Engineer: The target is a head-tail connector protein, and the starting design is a 92-residue minibinder with three helices.

Target sequence: MGKYLTLEDAKQHLLVEFNDDDNYIEELIKAVECSLANDINRPLSEVENEDGTLPDALLHALRIKLGKLYMAREGVSFAKNYELPFTFANLFIPYRKEE

Starting binder: GKEKLEKIAGELLKALADFQRDLIREVRDARKKKGKDDDAVEKVVDKVFDKHEKPIKKLFDQFADAAGADEDDDALAKAFAEFIAEVVKDLQ

This is the structural model for those sequences.
């Protein structure tokens, strides 16, 4: 299920050098890939580059989403997980499927 | 058109990811050295914000132009401030 953002990429972004959270981070990766697909109203497979990777912009979006969720666990706030600010979501408009 | 908007969005998303990673690093370092000293953390947040603010604001202006959005200074400043406040709140 975590098809595009690798565990190693995620840990490099989160600056996590230990392995204790690997399973948790994998769960978060799956969640943020699903969240992004919902944001663009289409499966991520439909916006893949020719080589099957995700466009760099969307990988950055995944990293940002992941960082928000992971840092919330680290005692910043436990009560609320908001979607990204409206300005951030508007950055996905070029990739959004219009119906 | 869409290709220009996509390129600018990508650059802005990269800059935001870099800002977030920088913020994660510096806040964690501040907490290691000073614990829950809110003043020390606030100074670190200000420092990282000063480093990234102008490049990100420039890219956001370019994105708004490419999207055809109104470049009203109030709307742009509000959107940017809301994004930064949300990021800072998550790192509190």
């Amino acid at each position: 299920m975590g098809k595009y953002l690798t565990l190693e990429d995620a840990k490099q972004h989160l600056l996590v050098e230990f392995n204790d959270d690997d399973n948790y981070i994998e769960e978060l990766i799956k969640a943020v890939e699903c969240s992004l697909a919902n944001d663009i109203n289409r499966p991520l497979s439909e916006v893949e580059n020719e080589d099957g990777t995700l466009p760099d912009a969307l990988l950055h979006a995944l990293r940002i989403k992941l960082g928000k969720l992971y840092m919330a666990r680290e005692g910043v706030s436990f009560a609320k997980n908001y979607e990204l600010p409206f300005t951030f979501a508007n950055l996905f408009i070029p990739y959004r499927k219009e119906e | 058109g869409k290709e220009k908007l996509e390129k600018i969005a990508g650059e802005l998303l990269k800059a935001l990811a870099d800002f977030q990673r920088d913020l994660i690093r510096e806040v964690r370092d501040a907490r290691k050295k000073k614990g829950k000293d809110d003043d020390a953390v606030e100074k670190v947040v200000d420092k990282v914000f000063d480093k990234h603010e102008k490049p990100i604001k420039k890219l956001f202006d370019q994105f708004a132009d490419a999207a055809g959005a109104d470049e009203d200074d109030d709307a742009l400043a509000k959107a940017f401030a809301e994004f930064i406040a949300e990021v800072v709140k998550d790192l509190q």

Which site does the binder cover?

Analyst: A mostly helical one. Binder helix 1 runs past target A57, H60, I64 and M71, with polar contacts around target Q12 to L15. Every structure and binding outcome here is computed; nothing is measured.

Engineer: Each trial edits the parent, the best binder so far. Would G1S, G10V and R28N make it bind any differently?

Analyst: No, essentially no differently in the prediction, so the parent stays. In helix 1, N28 gives up the arginine's hydrogen bonds to the backbone of target L14 and L15 and its salt bridge to target E74. V10 reaches target A57, and S1 makes no lasting contact. The pose shifts, and new packing on target M71 and P94 may offset the loss.

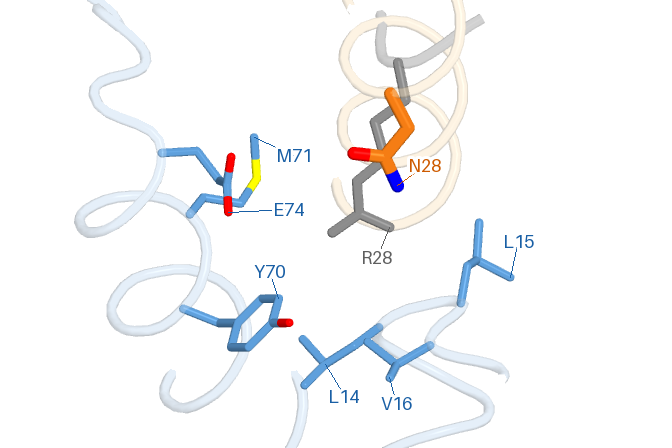
R28N near target L14, L15 and E74, with the old side chain gray, the new one orange and target residues blue. Here and below, any dashes link polar atoms that lie close in one sampled model; the discussion ignores those that don't recur across predictions.

Engineer: Would L5I, L13H and Q20D, all in helix 1, make a stronger or weaker candidate?

Analyst: Much weaker, by prediction, and they are dropped. No reliable pose emerges. In the parent, L13 rests on target A57, while Q20 hydrogen-bonds to target H13 and the backbone of target I64. Aspartate is shorter, charged and cannot donate a hydrogen bond, and histidine makes a greasy contact polar. Either could be responsible.

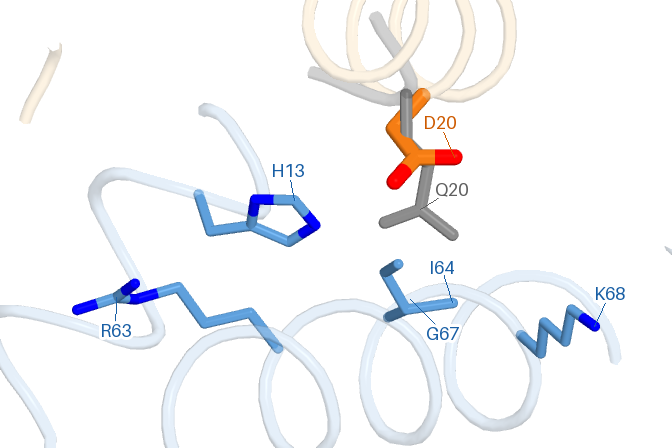
Q20D beside target H13, I64 and G67.

Engineer: Would R21Q and L91F be worth keeping?

Analyst: Yes, predicted binding improves, and this becomes the parent. In helix 1, Q21 keeps the arginine's hydrogen bond to the backbone of target Q12 and adds one to that of target H13. In helix 3, F91 grazes target F78, where leucine had no steady partner. The pose also shifts, so neither edit can take the credit alone.

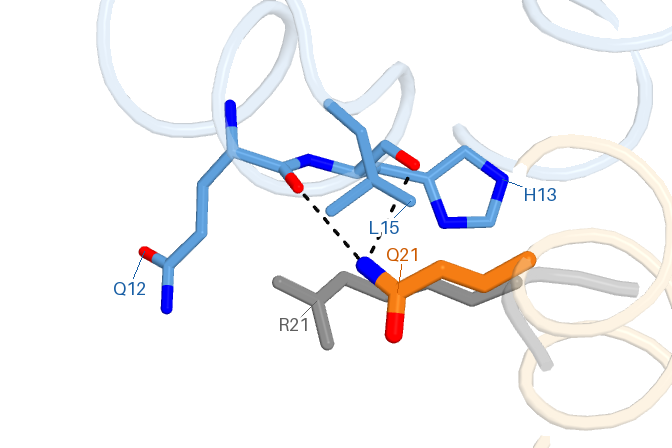
R21Q beside target Q12, H13 and L15.

Engineer: How would a binder carrying A17G, F63Y and L76K fare?

Analyst: Likely on par with the parent in the model, so nothing carries over. In helix 2, the hydroxyl of Y63 allows a hydrogen bond to the backbone of target N90. Against that, G17 loosens helix 1's contact with target I64, and K76 in helix 3 loses the leucine's packing on target I93. These may cancel.

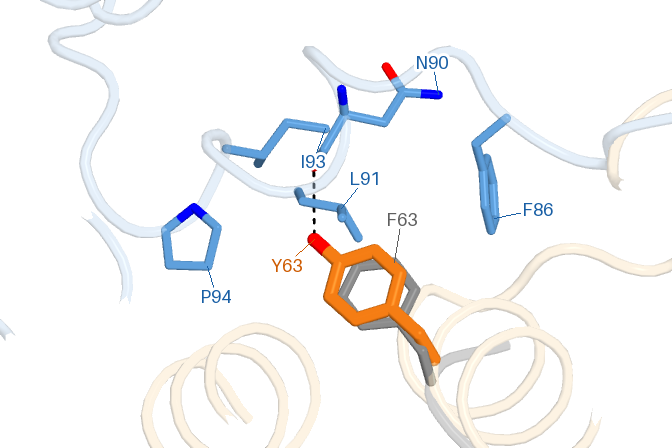
F63Y near target F86, N90 and L91.

Engineer: Is complex formation favoured or disfavoured by E6F and F91K?

Analyst: Strongly disfavoured in the prediction; both are discarded. F6 in helix 1 loses the glutamate's contact with target P94, and K91 only brushes target N49. The binder shifts, losing packing on target H13, I64 and F88. Replacing an aromatic ring with a charge may unsettle the pose, but the edits are not separated.

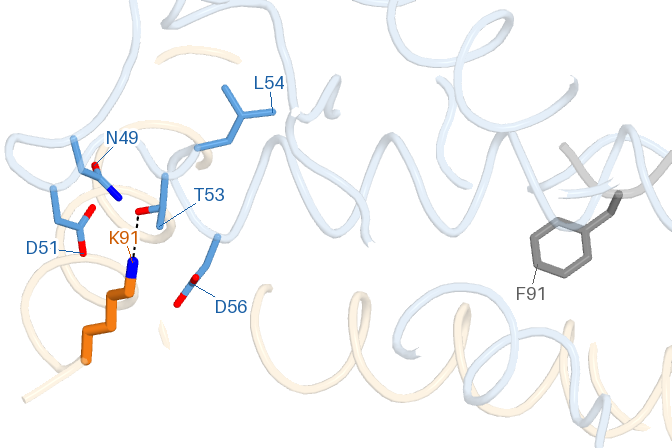
F91K near target N49, D51 and T53, with the old binder laid onto the new pose.

Engineer: Would I24V and I84V change binding?

Analyst: Yes, it is predicted to weaken, so the parent stands. Each edit removes a methyl group. In helix 1, I24 spans target L14 and M71, whereas V24 reaches only M71, plausibly leaving a gap. Position 84 in helix 3 has no steady target contact either way, though it could affect the binder's own packing.

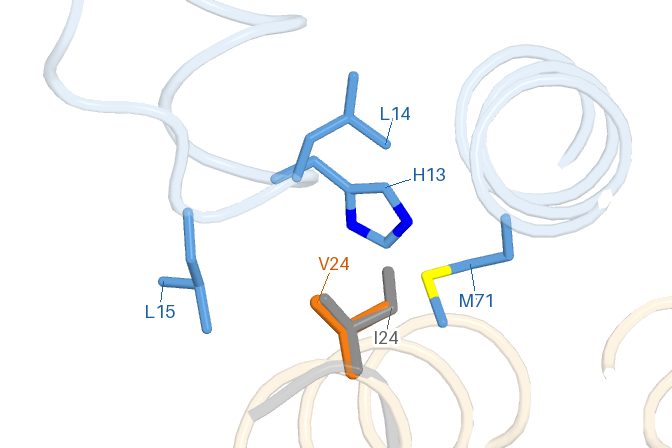
I24V beside target L14 and M71.

Engineer: Stronger or weaker with A9I, Q20A and F49L?

Analyst: Far weaker, the model suggests, and they are left behind. Alanine cannot make Q20's hydrogen bonds, and its packing on target I64 and G67 goes too. The pose shifts. I9 in helix 1 gains target L91 and P94, and L49 in helix 2 gains target Y82, without rescuing it. Both Q20 replacements accompany large declines, which points to that glutamine, though neither comes alone.

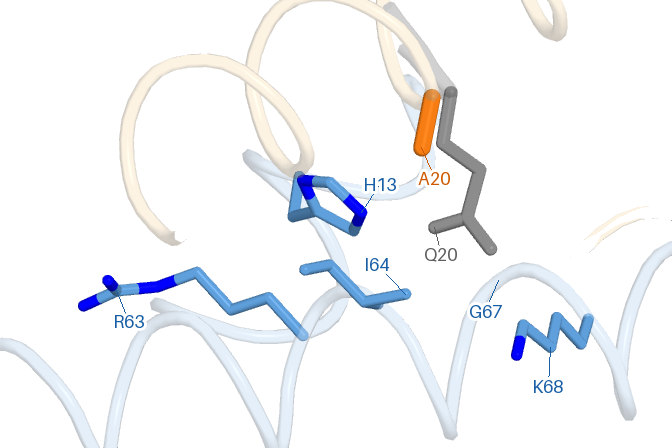
Q20A beside target H13, I64 and G67.

Engineer: Are A69W and D90P worth adopting?

Analyst: Yes, computed binding improves, and they enter the parent. In the loop after helix 2, W69 reaches target N90, where alanine made no steady contact. Near the end of helix 3, P90 trades the aspartate's salt bridge to target K68 for packing on target A72. Added nonpolar contact may explain the gain, and a chain end tolerates proline better than a helix middle does.

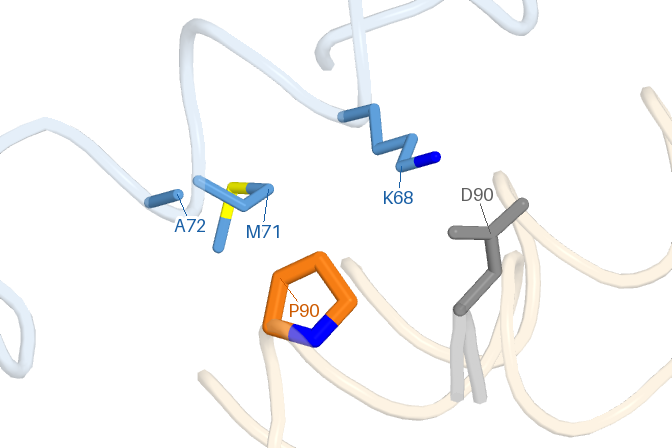
D90P near target K68, M71 and A72, with the old binder laid onto the new pose.

Engineer: How would K2Q and F83L fare against this parent?

Analyst: Probably level, as modelled, so they are not kept. In helix 1, Q2 preserves the hydrogen bond to the backbone of target P94 but loses the packing there. In helix 3, L83 stays on target F88 and exchanges target L91 for T87. That patch seems to accept either hydrophobic side chain here.

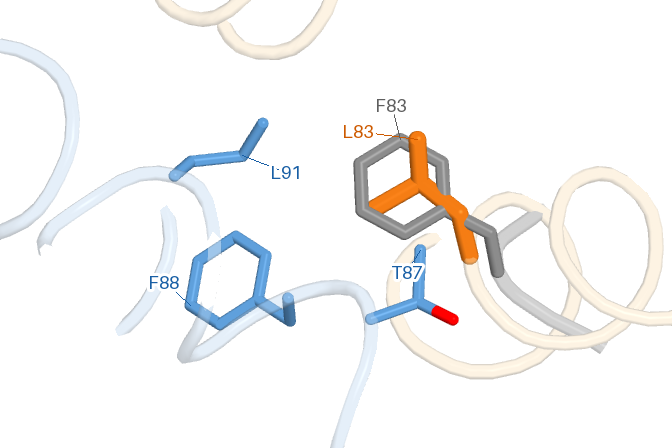
F83L beside target T87, F88 and L91.

Engineer: Do Q21R and F63Y favour or disfavour the complex?

Analyst: Neither, in the prediction, and the parent is unchanged. R21 loses the hydrogen bond to the backbone of target H13, while Y63 again makes one to that of target N90. They may offset each other, or glutamine at 21 may matter less than its earlier arrival with F91 suggested.

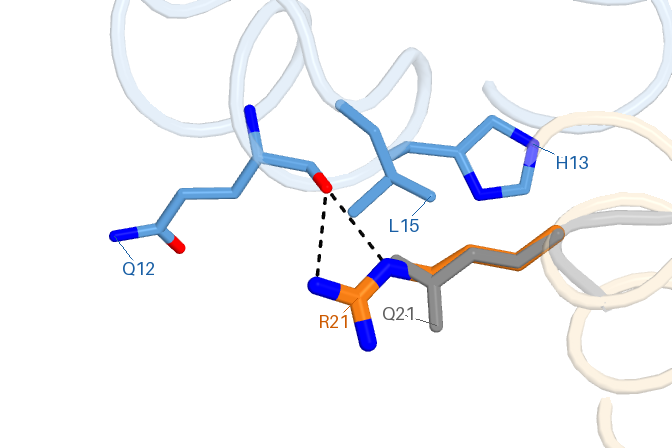
Q21R beside target Q12, H13 and L15.

Engineer: Would R28M and P90M alter binding?

Analyst: Yes, the predicted binding is weaker, so both are set aside. Methionine cannot replace R28's hydrogen bonds to the backbone of target L14 and L15. M90 contacts target I64 instead of A72, and binder F63 and W69 both lose target N90. Since R28N was tolerated in an earlier combination, losing the arginine may not be the whole explanation.

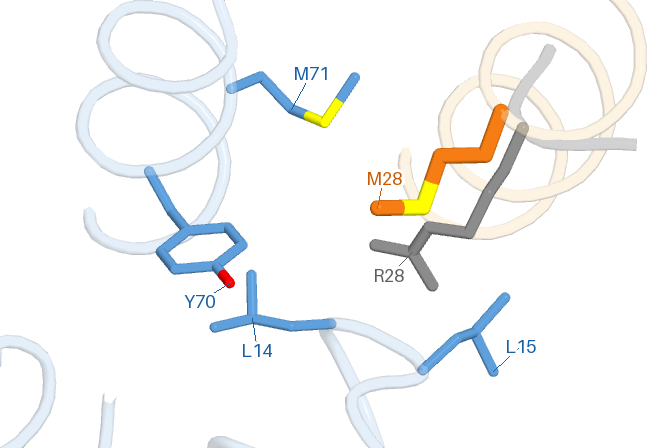
R28M near target L14, L15 and M71.

Engineer: Would E6K, F83L and V87L give a stronger or weaker candidate?

Analyst: Stronger, the prediction indicates, and this is the new parent. In helix 3, L87 reaches target L84, where valine had no steady contact, and L83 sits on target P85 and F88. Binder F60 also gains target T87. K6 lies on target P94 and Y95 just as glutamate did. F83L brought no gain alongside K2Q, so the longer side chain at 87 is a plausible contributor, though unproven.

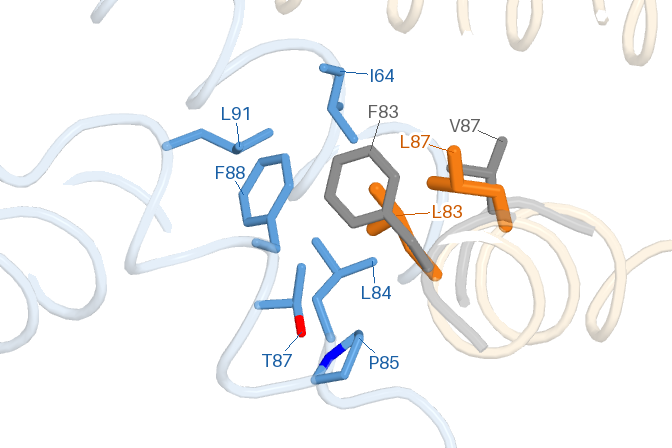
F83L and V87L near target L84, P85 and F88.

Engineer: Would A17F and F60A be worth keeping?

Analyst: No, predicted binding falls sharply. Where alanine touched only target I64, F17 also meets target H13, H60 and R63. The pose shifts and binder Q21 loses its packing on target H13, which suggests the ring is wedging into a tight space. In helix 2, A60 contacts target F86 instead of T87, and losing that ring could also hurt.

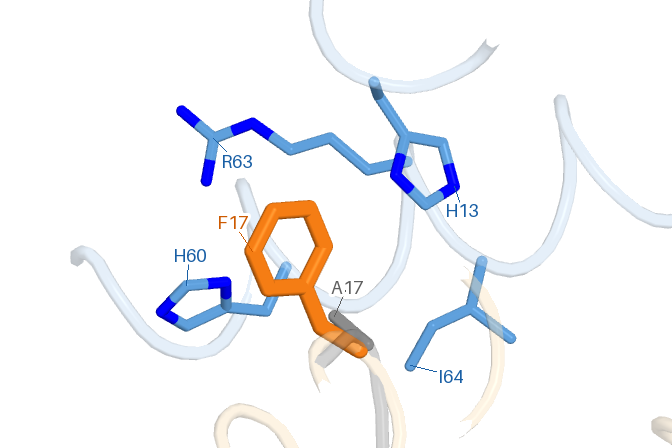
A17F among target H13, H60, R63 and I64.

Engineer: How would the binder do with L5N, L13M and L83F?

Analyst: Likely worse than the parent in the model, so they go no further. M13 keeps the leucine's partners and adds target A61, I64 and F92. However, polar N5 hardly reaches target P94, F83 gives up target P85, and binder E86 loses its backbone hydrogen bond to target K68. Those losses may outweigh the wider packing, or flexible methionine may simply fit less well.

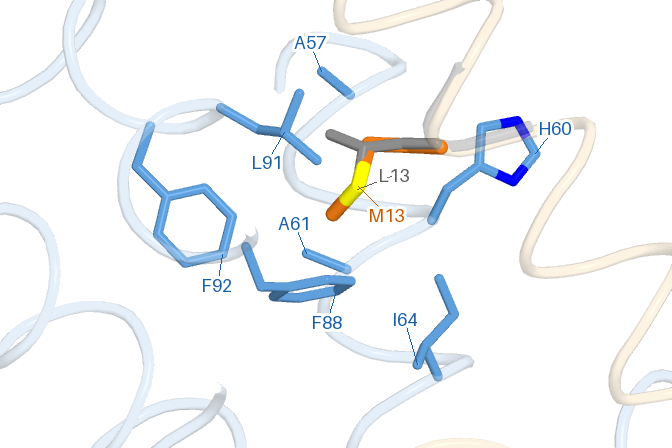
L13M among target A57, I64, F88 and F92.

Engineer: Is the complex favoured by L12A and K89L?

Analyst: Formation is predicted to be unaffected, and the parent stays. In helix 1, A12 loses the leucine's contact with target L91, while binder L13 picks up target F92 and F63 picks up target P94, perhaps compensating. Position 89 in helix 3 is peripheral, grazing target N81 as lysine and target K68 as leucine.

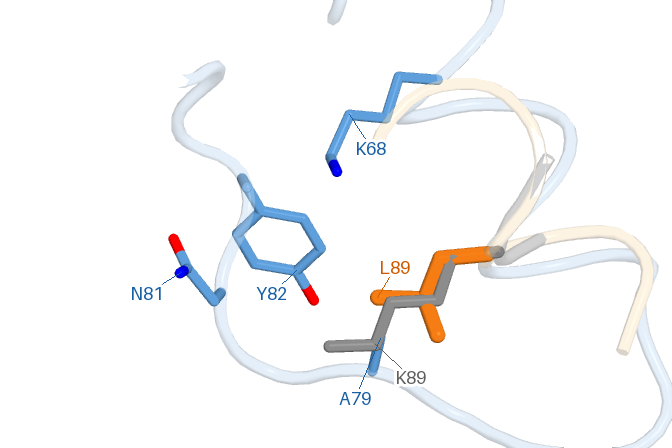
K89L near target K68 and N81.

Engineer: Would K6L, R25L and F91L bind any differently?

Analyst: Yes, more weakly in the prediction, so they are dropped. Each leucine keeps its predecessor's partners: target P94 and Y95 for position 6, target L15 for 25, and target M71 for 91. Elsewhere, binder L83 loses target P85 and P90 loses target M71. Helix 3 may sit less snugly, but the contacts do not identify a cause.

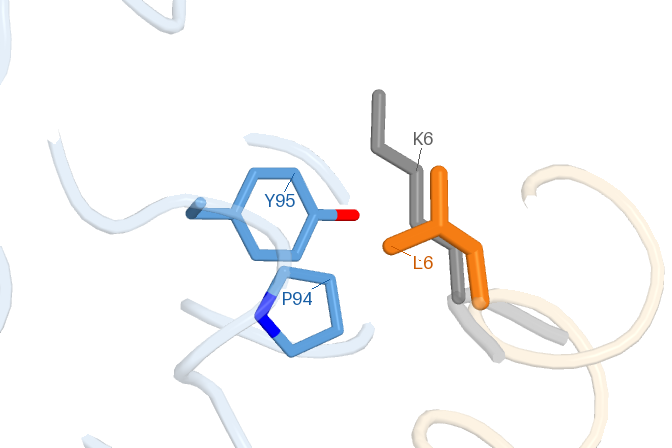
K6L beside target P94 and Y95.

Engineer: Stronger or weaker with K6E and P90D?

Analyst: Neither; the modelled binding seems equivalent, and the parent is retained. E6 still lies on target P94 and Y95, so the sign of the charge appears unimportant. D90 exchanges packing on target M71 and A72 for a salt bridge to target K68. Both edits restore starting residues, hinting that the earlier gains owe more to their companion edits.

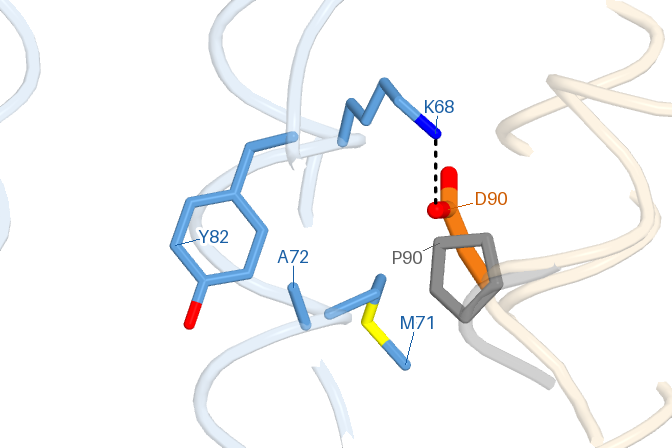
P90D near target K68, M71 and A72.

Engineer: Are L5V, A17H and L87F worth adopting?

Analyst: No, computed binding declines. H17 hydrogen-bonds to target H13, yet binder Q21 loses its packing there, as it did with F17, again suggesting crowding. The shorter V5 only skims target P94, and F87 contacts target I64 and F88 instead of L84. Any of these could contribute.

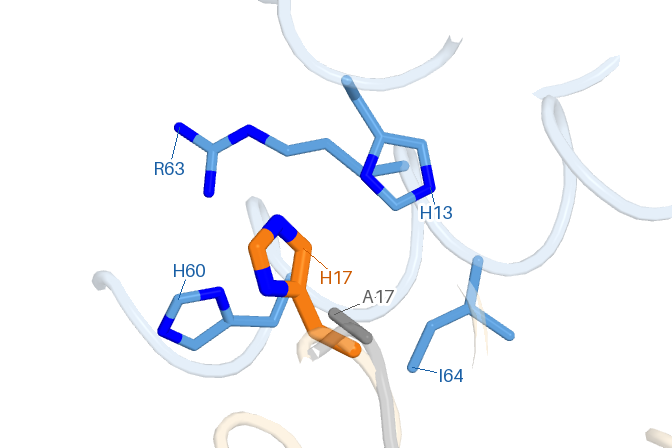
A17H among target H13, H60, R63 and I64.

Engineer: How would a binder with K6R and A79D fare?

Analyst: Likely on par, by prediction, so the parent stays. R6 keeps its packing on target P94 and Y95 and adds a hydrogen bond to that proline's backbone, while binder L83 loses target P85. In helix 3, D79 just brushes target T87, as alanine did, so its charge probably matters little.

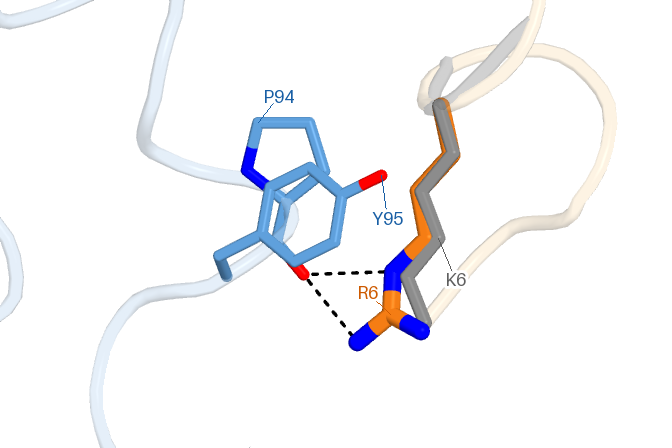
K6R beside target P94 and Y95.

Engineer: Which design is best overall?

Analyst: The one carrying E6K, R21Q, A69W, F83L, V87L, D90P and L91F. Its predicted binding is far better than the starting design's, with a confidently modelled interface.

Final binder: GKEKLKKIAGELLKALADFQQDLIREVRDARKKKGKDDDAVEKVVDKVFDKHEKPIKKLFDQFADAAGWDEDDDALAKAFAELIAELVKPFQ

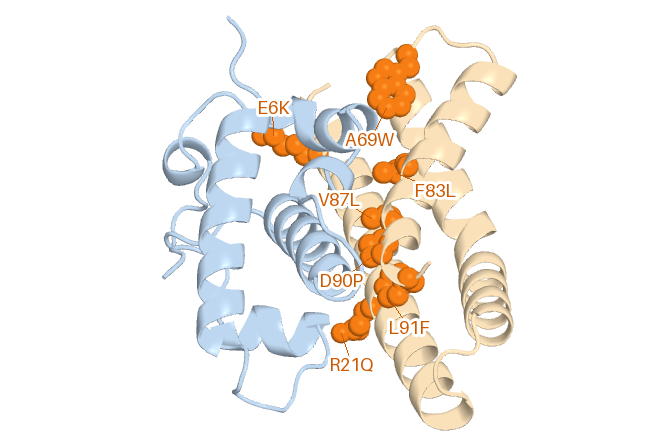
The whole final complex, with the target pale blue, the binder pale orange and side chains that differ from the start as orange spheres.

Engineer: What does this target want from a binder?

Analyst: With the caution that edits always came in groups, the predictions favour a close-fitting helix 1. They support glutamine at 20, hydrogen-bonding to target H13 and the backbone of target I64, and a small residue at 17. Leucine suits 5 and 13, against target P94 and the A57, F88 and L91 patch, and isoleucine at 24 spans target L14 and M71. Glutamine or arginine at 21 can bond to the target backbone, and a long charged side chain of either sign suits 6.

Beyond that helix, they favour aromatics at 60, 63 and 69 against target T87, N90 and L91, leucines at 83 and 87 against target L84, P85 and F88, and phenylalanine at 91 on target M71. Position 90 accepts proline or aspartate. They argue against rings at 17, shortening 20 or 24, lysine at 91, and assuming that extra contacts mean a better fit.